# Fitting a nanobody around a glutaredoxin's tryptophan

A tryptophan sits on a helix of our target, a glutaredoxin domain-containing protein from Pentapetalae, offering a broad ring to pack against and an NH that can donate a hydrogen bond. The binder is a nanobody. Everything said here about structures and binding comes from computed predictions, not measurements.

Target: MERISEMVSDNPVVIFSKSSCWVSHSIKSLLYGLGANLTVYDLDLITGGYEIEQALRPLGHSPTVPAVFIGGDFAGGAKEIVTLHVNGSLISKL

Starting nanobody: QVQLVESGGGVVQTGDSLMLSCTVSGHIYSIDAGGWFRQTPRKQREFVAAIWDPGDAEIYGNSVKGRFTVSRDNAKNMVYLRMNSLKPEDTAVYFCAVEASVYTGGGTLKELSYWGQGTQVTVSS

The two are predicted to dock like this:
Amino acid sequence: MERISEMVSDNPVVIFSKSSCWVSHSIKSLLYGLGANLTVYDLDLITGGYEIEQALRPLGHSPTVPAVFIGGDFAGGAKEIVTLHVNGSLISKL
Amino acid sequence: QVQLVESGGGVVQTGDSLMLSCTVSGHIYSIDAGGWFRQTPRKQREFVAAIWDPGDAEIYGNSVKGRFTVSRDNAKNMVYLRMNSLKPEDTAVYFCAVEASVYTGGGTLKELSYWGQGTQVTVSS
């Protein structure tokens, strides 16, 4: 968790993803299209990615990736981000 | 085994409409999300559209927004892409993808990703 806190504190919008995950690609595309200053961590491509994935599990979203943080706060996984978008709340949080 | 088969591709003229279908077969519990990607001759894969379980929420890539509509029919395990006002730059191989939950002997497995083989769409000037 301490490493995750540093990663999400240093960057305005952070997504934890996997490079082979089409769901992550759709959420990245949504966020880029809304103008987010998005930082991507592909957990299958970085050192310690497995440990980060394990630390994300207690947040209770499914699947564990993508996981999106905005302003250092957990905003949700794919379903939660899509729900925020549909109800008009996502753009205002960016 | 779960299989995705795209259909509806072909050669059309600028300004035409076309509908792609993605048939999902196999021992599945549900389709949680469906999506479309395209790959051009430059080998750049581009997100086109996705439709999500919560309220059939639709997400579009910027280059197709306003022209394309993604939809699905869960009773038939189908995902669709309606493409209107086609342009030569829409020429690509279009791939469908799904996140599905599948039956197992002891329950369901969730969030399994599957890809189709692709269908060619060519838009002439």

Numbering runs sequentially along each chain, with no antibody scheme. The tryptophan is the target's Trp22, initially surrounded by the binder's Ala33, Phe37, Ala97, Glu99 and Trp115. Mutations are always in the binder, and each candidate is compared with the working design, the best so far.

## Around Trp22 and the neighbouring helices

Problem: Ala33 in CDR1 rests on the target's Trp22, and Ile59 in CDR2 on its Leu30. What do A33P and I59T do?

Solution: The modelled interaction is essentially unchanged, so the starting design stays. Pro33 adds contact with the target's Val23, Thr59 trades Leu30 for a hydrogen bond to Ser26, and binder Asp32 forms a salt bridge with target Lys79. Gains and losses may cancel.

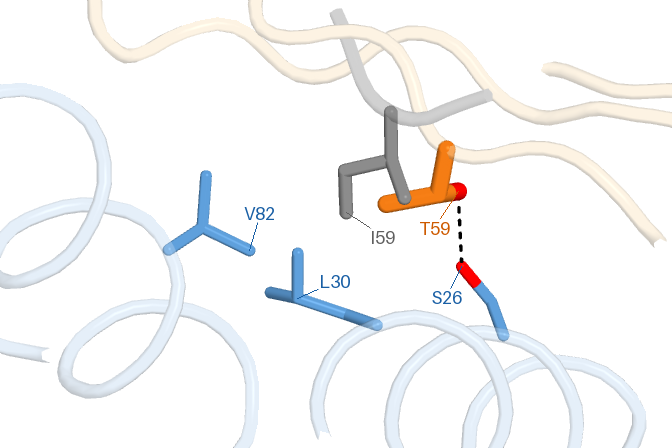
I59T beside Ser26, Leu30 and Val82, with the old side chain gray, the new one orange and target residues blue. Throughout, dashed lines are the polar contacts of just the one model drawn; some don't hold up in repeat predictions, and the text doesn't count them.

Problem: Framework residue Gly35 and CDR2's Ala50 both graze the target's Trp22, and Ala50 also its Ser26. How do G35K and A50G fare?

Solution: They are expected to hurt badly and are dropped. No reliable pose emerges; a long, charged lysine may not fit beside the ring.

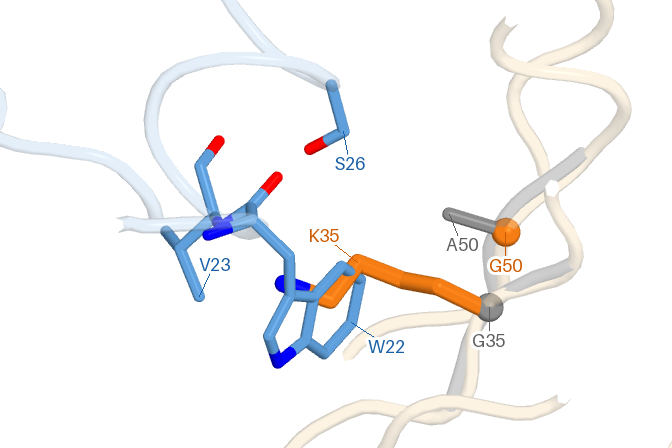
G35K and A50G laid onto the earlier pose, near target Trp22, Val23 and Ser26.

Problem: Pro54 in CDR2 only brushes the target's Lys79, Val82 and Thr83, while Thr108 in CDR3 makes no lasting contact. What about P54I with T108G?

Solution: The modelled interaction gets much stronger, and this becomes the working design. Ile54 packs against all three residues plus Val86, and binder Phe47 reaches target His25. Gly108 stays out of contact, so isoleucine covering a greasy helix face is the likelier cause, though neither mutation is tried alone.

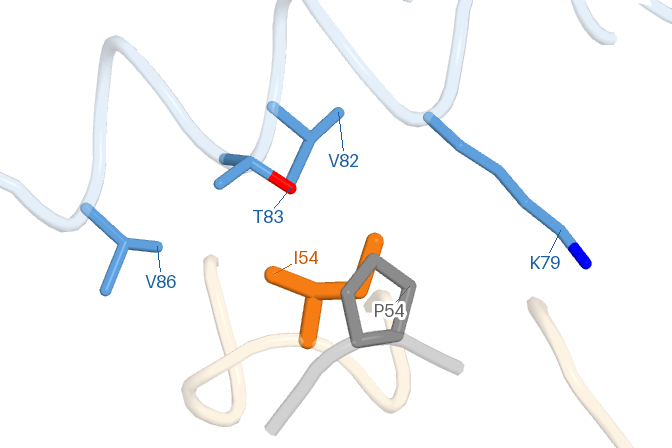
P54I with target Lys79, Val82, Thr83 and Val86.

Problem: Ile59 now lies against the target's Ser26, Ser29 and Leu30, and Val98 in CDR3 skims its Trp22. Do I59L and V98I matter?

Solution: They do: the modelled interaction gets much weaker, and both are discarded. Backbone hydrogen bonds appear from Ile98 to target Trp22 and from binder Tyr60 to target Ser29. However, Leu59 stops packing on Ser29 and binder Trp52 loses a hydrogen bond to Ser26, suggesting that CDR2 sits less well.

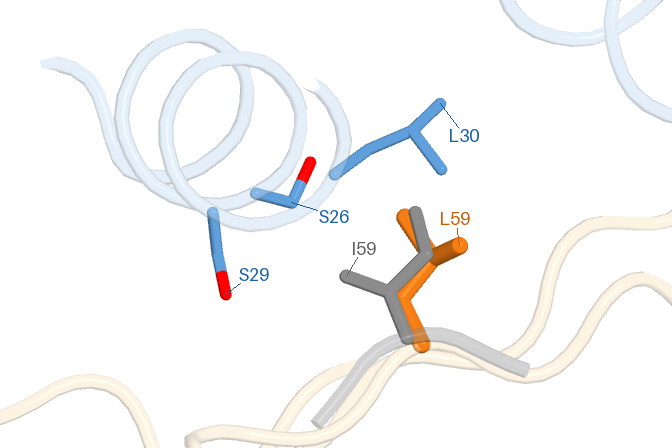
I59L with target Ser26, Ser29 and Leu30.

Problem: In CDR3, Glu99 lies on the target's Trp22 and Val23, and Glu111 forms a salt bridge with its Lys79. What follows from E99G and E111G?

Solution: This pair is expected to hurt greatly and is left behind. The complex cannot be modelled confidently. Two glycines remove side-chain contacts and probably loosen the loop.

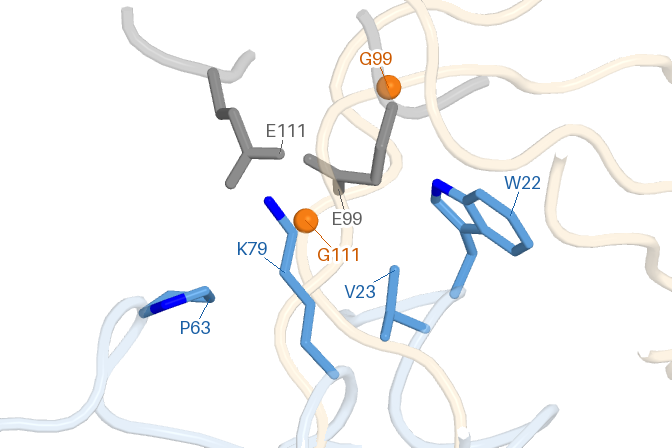
E99G and E111G laid onto the earlier pose, near target Trp22, Val23, Pro63 and Lys79.

## CDR2 between Ser26 and Val86

Problem: Trp52 touches the target's Val23, Ala78 and Val82 and hydrogen-bonds to its Ser26, while Ala57 hardly reaches Val82 and Val86. How do W52Y and A57L compare?

Solution: The modelled interaction gets stronger, and both join the working design. Tyr52 keeps the Ser26 bond and Val82 contact, Leu57 covers Val82, His85 and Val86, and binder Glu99 gains a hydrogen bond to target Trp22. Leucine plausibly buries hydrophobic surface that alanine leaves open, but the credit is shared.

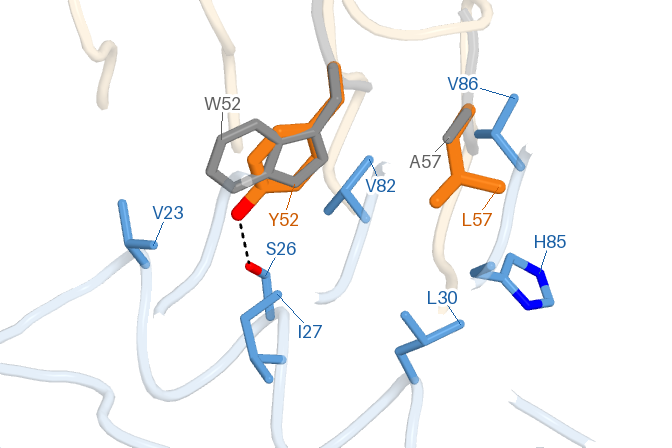
W52Y and A57L with target residues including Ser26, Val82, His85 and Val86.

Problem: Tyr52 links the target's Ser26 and Val82, and Gly55 lies at the edge of its Val86. What happens with Y52L and G55E?

Solution: A much weaker modelled interaction rules them out. Leu52 cannot hydrogen-bond to Ser26 and only grazes Val82. Glu55 meets Val86, probably a poor partner for a charge.

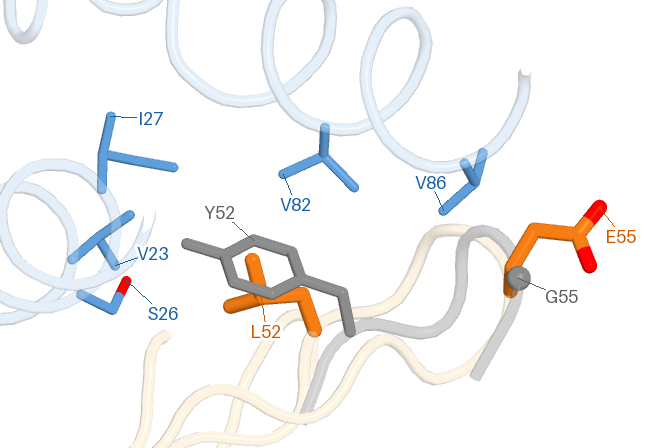
Y52L and G55E with target residues including Ser26, Val82 and Val86.

## The rim of Trp22

Problem: Val98 and Ser113, both in CDR3, make glancing contact with the target's Trp22. What do V98I and S113M bring?

Solution: They are expected to hurt and are not kept. Ile98 makes its backbone bond again and Met113 packs on target Cys21 and Trp22, but binder Glu99 loses both its bond and its packing with the ring. The newcomers may displace it.

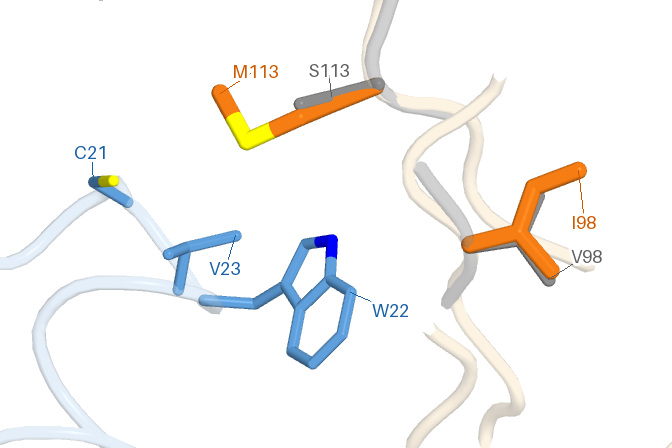
V98I and S113M with target Cys21, Trp22 and Val23.

Problem: Gly35, like Val98, scarcely touches the target's Trp22. How does G35M with V98F turn out?

Solution: The modelled interaction weakens sharply, so the working design stands. Met35 reaches target Trp22, Val23 and Ser26, while Phe98 adds little. Binder Ala33 and Glu99 lose their packing and hydrogen bond to Trp22, respectively, which suggests crowding.

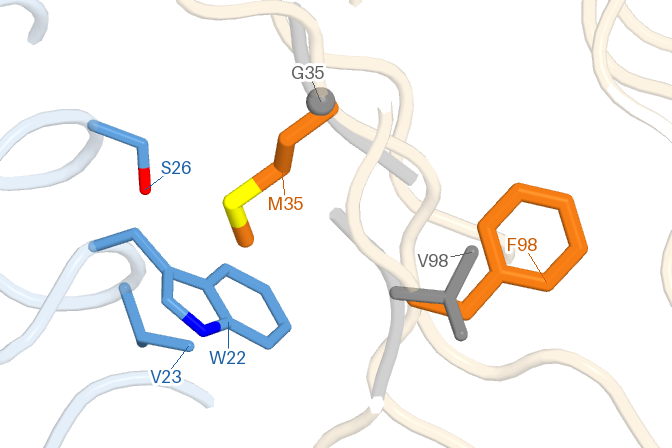
G35M and V98F with target Trp22, Val23 and Ser26.

Problem: Gly35 and Gly55 border the target's Trp22 and Val86, respectively. What is the effect of G35A and G55F?

Solution: Together they are expected to hurt considerably and are set aside. Each new side chain packs on its neighbour, yet Glu99's bond to Trp22 disappears. Even a methyl may shift the ring, or the CDR2 turn may need glycine's flexibility.

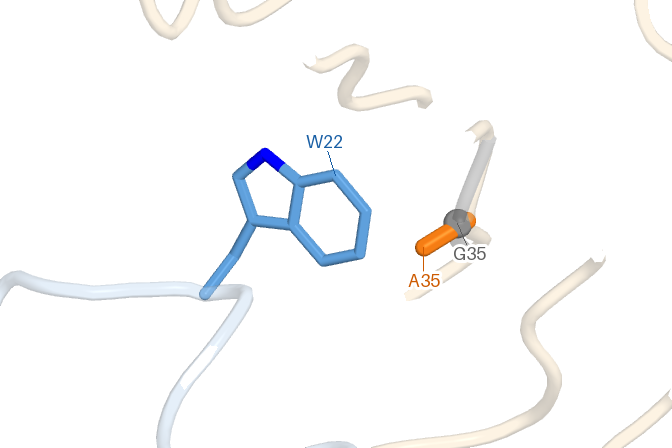
G35A beside target Trp22.

Problem: Gly35 is at the fringe of the target's Trp22, where Glu99 hydrogen-bonds and packs, also touching Val23. What about G35Y and E99W?

Solution: The modelled interaction gets far weaker, and neither is retained. Tyr35 contacts target Trp22, Val23 and Ser26, and Trp99 spreads over Val23, Ser62, Pro63, Ala78 and Lys79. Despite further gains nearby, binder Ala33 loses Trp22, hinting again at crowding.

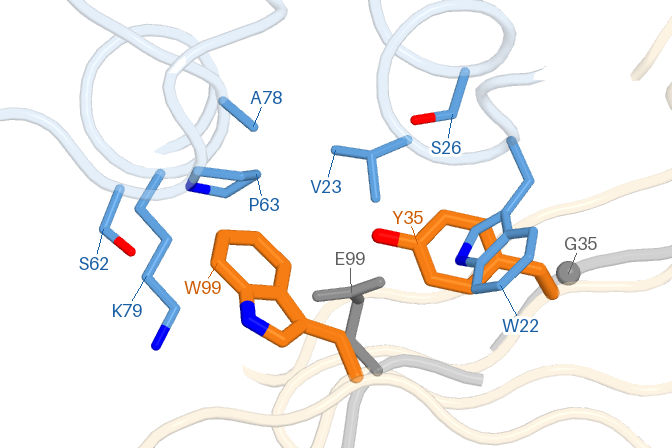
G35Y and E99W with target residues including Trp22, Val23, Pro63 and Lys79.

## Across Ser26 and Val82

Problem: Tyr52 bonds to the target's Ser26 and leans on its Val82, while Ser113 brushes its Trp22. Where do Y52I and S113F lead?

Solution: To a much weaker modelled interaction, so they go no further. With no trustworthy pose, the reason is uncertain, though isoleucine has neither tyrosine's ring nor its hydroxyl.

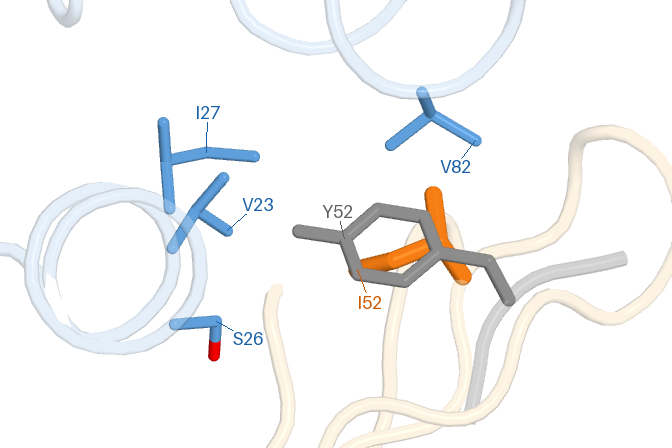
Y52I with target Val23, Ser26, Ile27 and Val82.

Problem: Tyr52 contacts the target's Ser26 and Val82, and Leu57 its Val82, His85 and Val86. How do Y52F and L57F perform?

Solution: They are expected to hurt severely and are rejected. Phe52 packs on Val23, Ser26 and Val82, and Phe57 adds Leu30, but the Ser26 hydrogen bond is gone. Tryptophan and tyrosine can both make that bond, so its loss is a plausible cause, as is bulk at 57.

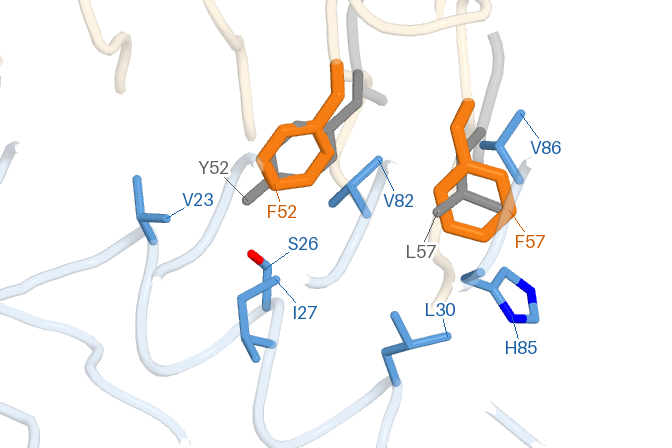
Y52F and L57F with target residues including Ser26, Leu30, Val82 and His85.

## The Pro63 loop and the central helix

Problem: Glu99 holds the target's Trp22 and Val23, while Glu111 now has no stable contact. What comes of E99M and E111P?

Solution: The pair is expected to help and enters the working design. Met99 packs on target Val23, Pro63 and Lys79, and Pro111 on Ser62 and Pro63. Binder Ser113 now hydrogen-bonds to Trp22, and Asp32 packs on Lys79. Nonpolar side chains seem to suit this patch, and proline may steady CDR3.

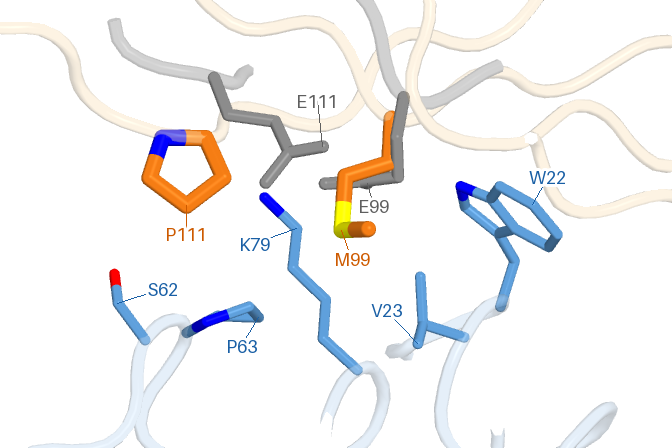
E99M and E111P with target Trp22, Val23, Ser62, Pro63 and Lys79.

Problem: Gly34 in CDR1 grazes the target's Trp22, and Ile59 spans its Ser26, Ser29 and Leu30. What do G34L and I59V change?

Solution: The modelled interaction gets weaker, so both are dropped. Leu34 gains nothing, and the shorter Val59 loses Ser26, although binder Tyr52 now packs there. Lost reach or strain at 34 could be responsible.

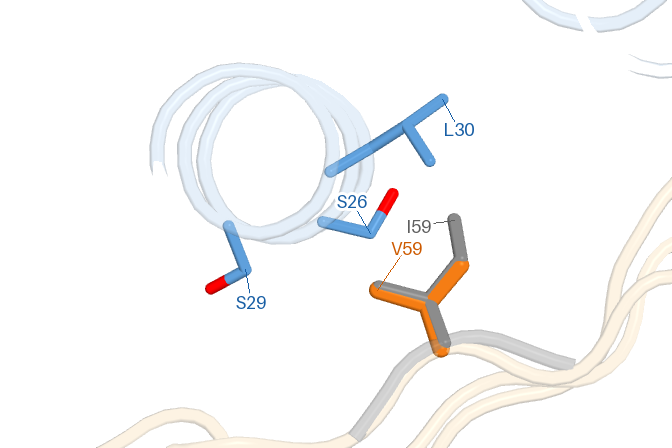
I59V with target Ser26, Ser29 and Leu30.

Problem: Met99 touches the target's Val23, Pro63 and Lys79, and Ser101 in CDR3 just meets Lys79. How about M99L and S101Q?

Solution: The modelled interaction holds about level, and the working design stays. Leu99 keeps Val23 and Pro63, Gln101 remains peripheral, and both Leu99 and Asp32 lose packing on Lys79. That packing appears dispensable.

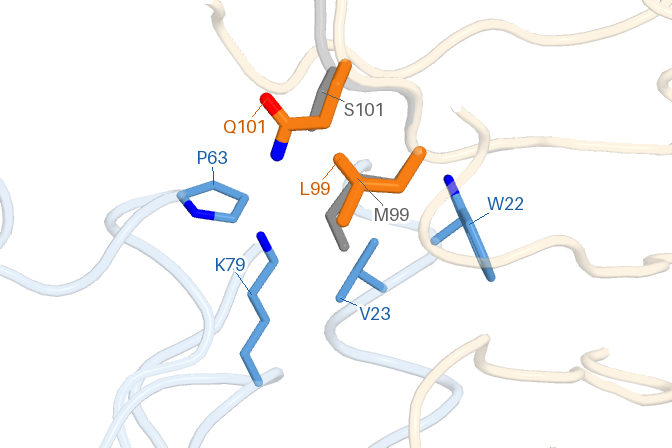
M99L and S101Q with target Trp22, Val23, Pro63 and Lys79.

Problem: Ala97 sits against the target's Trp22, to which Val98 now makes a backbone hydrogen bond. What results from A97L and V98K?

Solution: They are expected to hurt substantially and are not adopted. Leu97 and Met99 pack on the ring, but Lys98 lacks the backbone bond and binder Trp115 loses contact. The larger leucine may push the ring out of place.

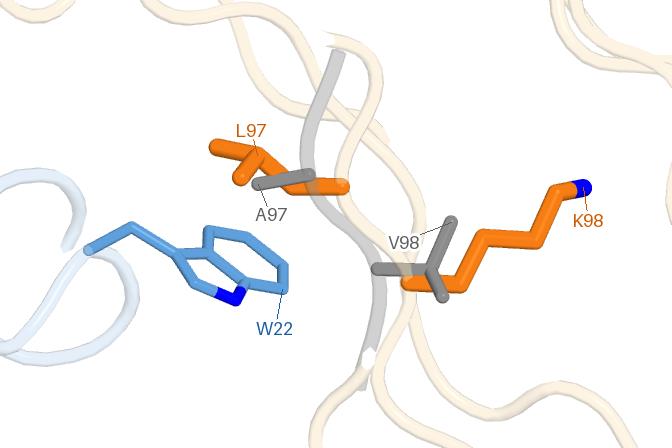
A97L and V98K beside target Trp22.

## What this target wants

The best design carries P54I, T108G, W52Y, A57L, E99M and E111P. Its modelled interaction is much stronger than the starting design's, and its interface is predicted with confidence.

Final nanobody: QVQLVESGGGVVQTGDSLMLSCTVSGHIYSIDAGGWFRQTPRKQREFVAAIYDIGDLEIYGNSVKGRFTVSRDNAKNMVYLRMNSLKPEDTAVYFCAVMASVYTGGGGLKPLSYWGQGTQVTVSS

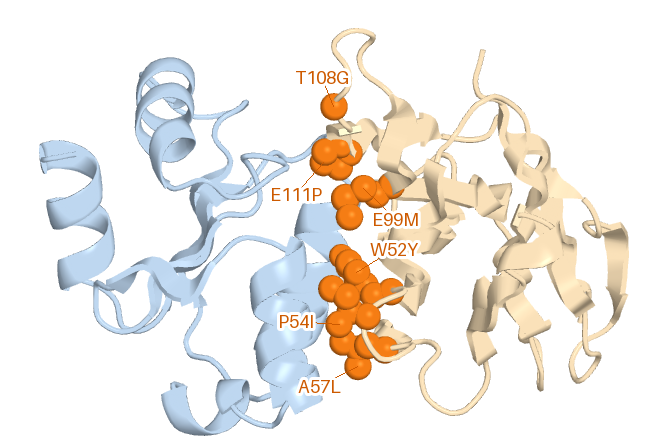
The final complex, target pale blue and binder pale orange, with side chains that differ from the start as orange spheres.

The predictions favor leaving the target's Trp22 room among small binder residues (Ala33, Gly35, Ala97), walled by Phe37 and Trp115, with hydrogen bonds from Ser113 and the Val98 backbone. They favor an aromatic at 52 that can hydrogen-bond to the target's Ser26, with Phe47 and Ile59 along the same helix. Aliphatic Ile54 and Leu57 suit the target's Val82 to Val86 face. Methionine or leucine at 99, alongside Pro111, suits its Val23 and Pro63, while binder Asp32 pairs with Lys79.

The predictions discourage replacing Gly35, Gly55 or Val98, removing the hydrogen-bonding group at 52, and stripping 99 and 111 to glycine. These mutations all come in pairs, so individual blame is an inference, but extra contacts around Trp22 repeatedly fail to pay when they displace existing ones.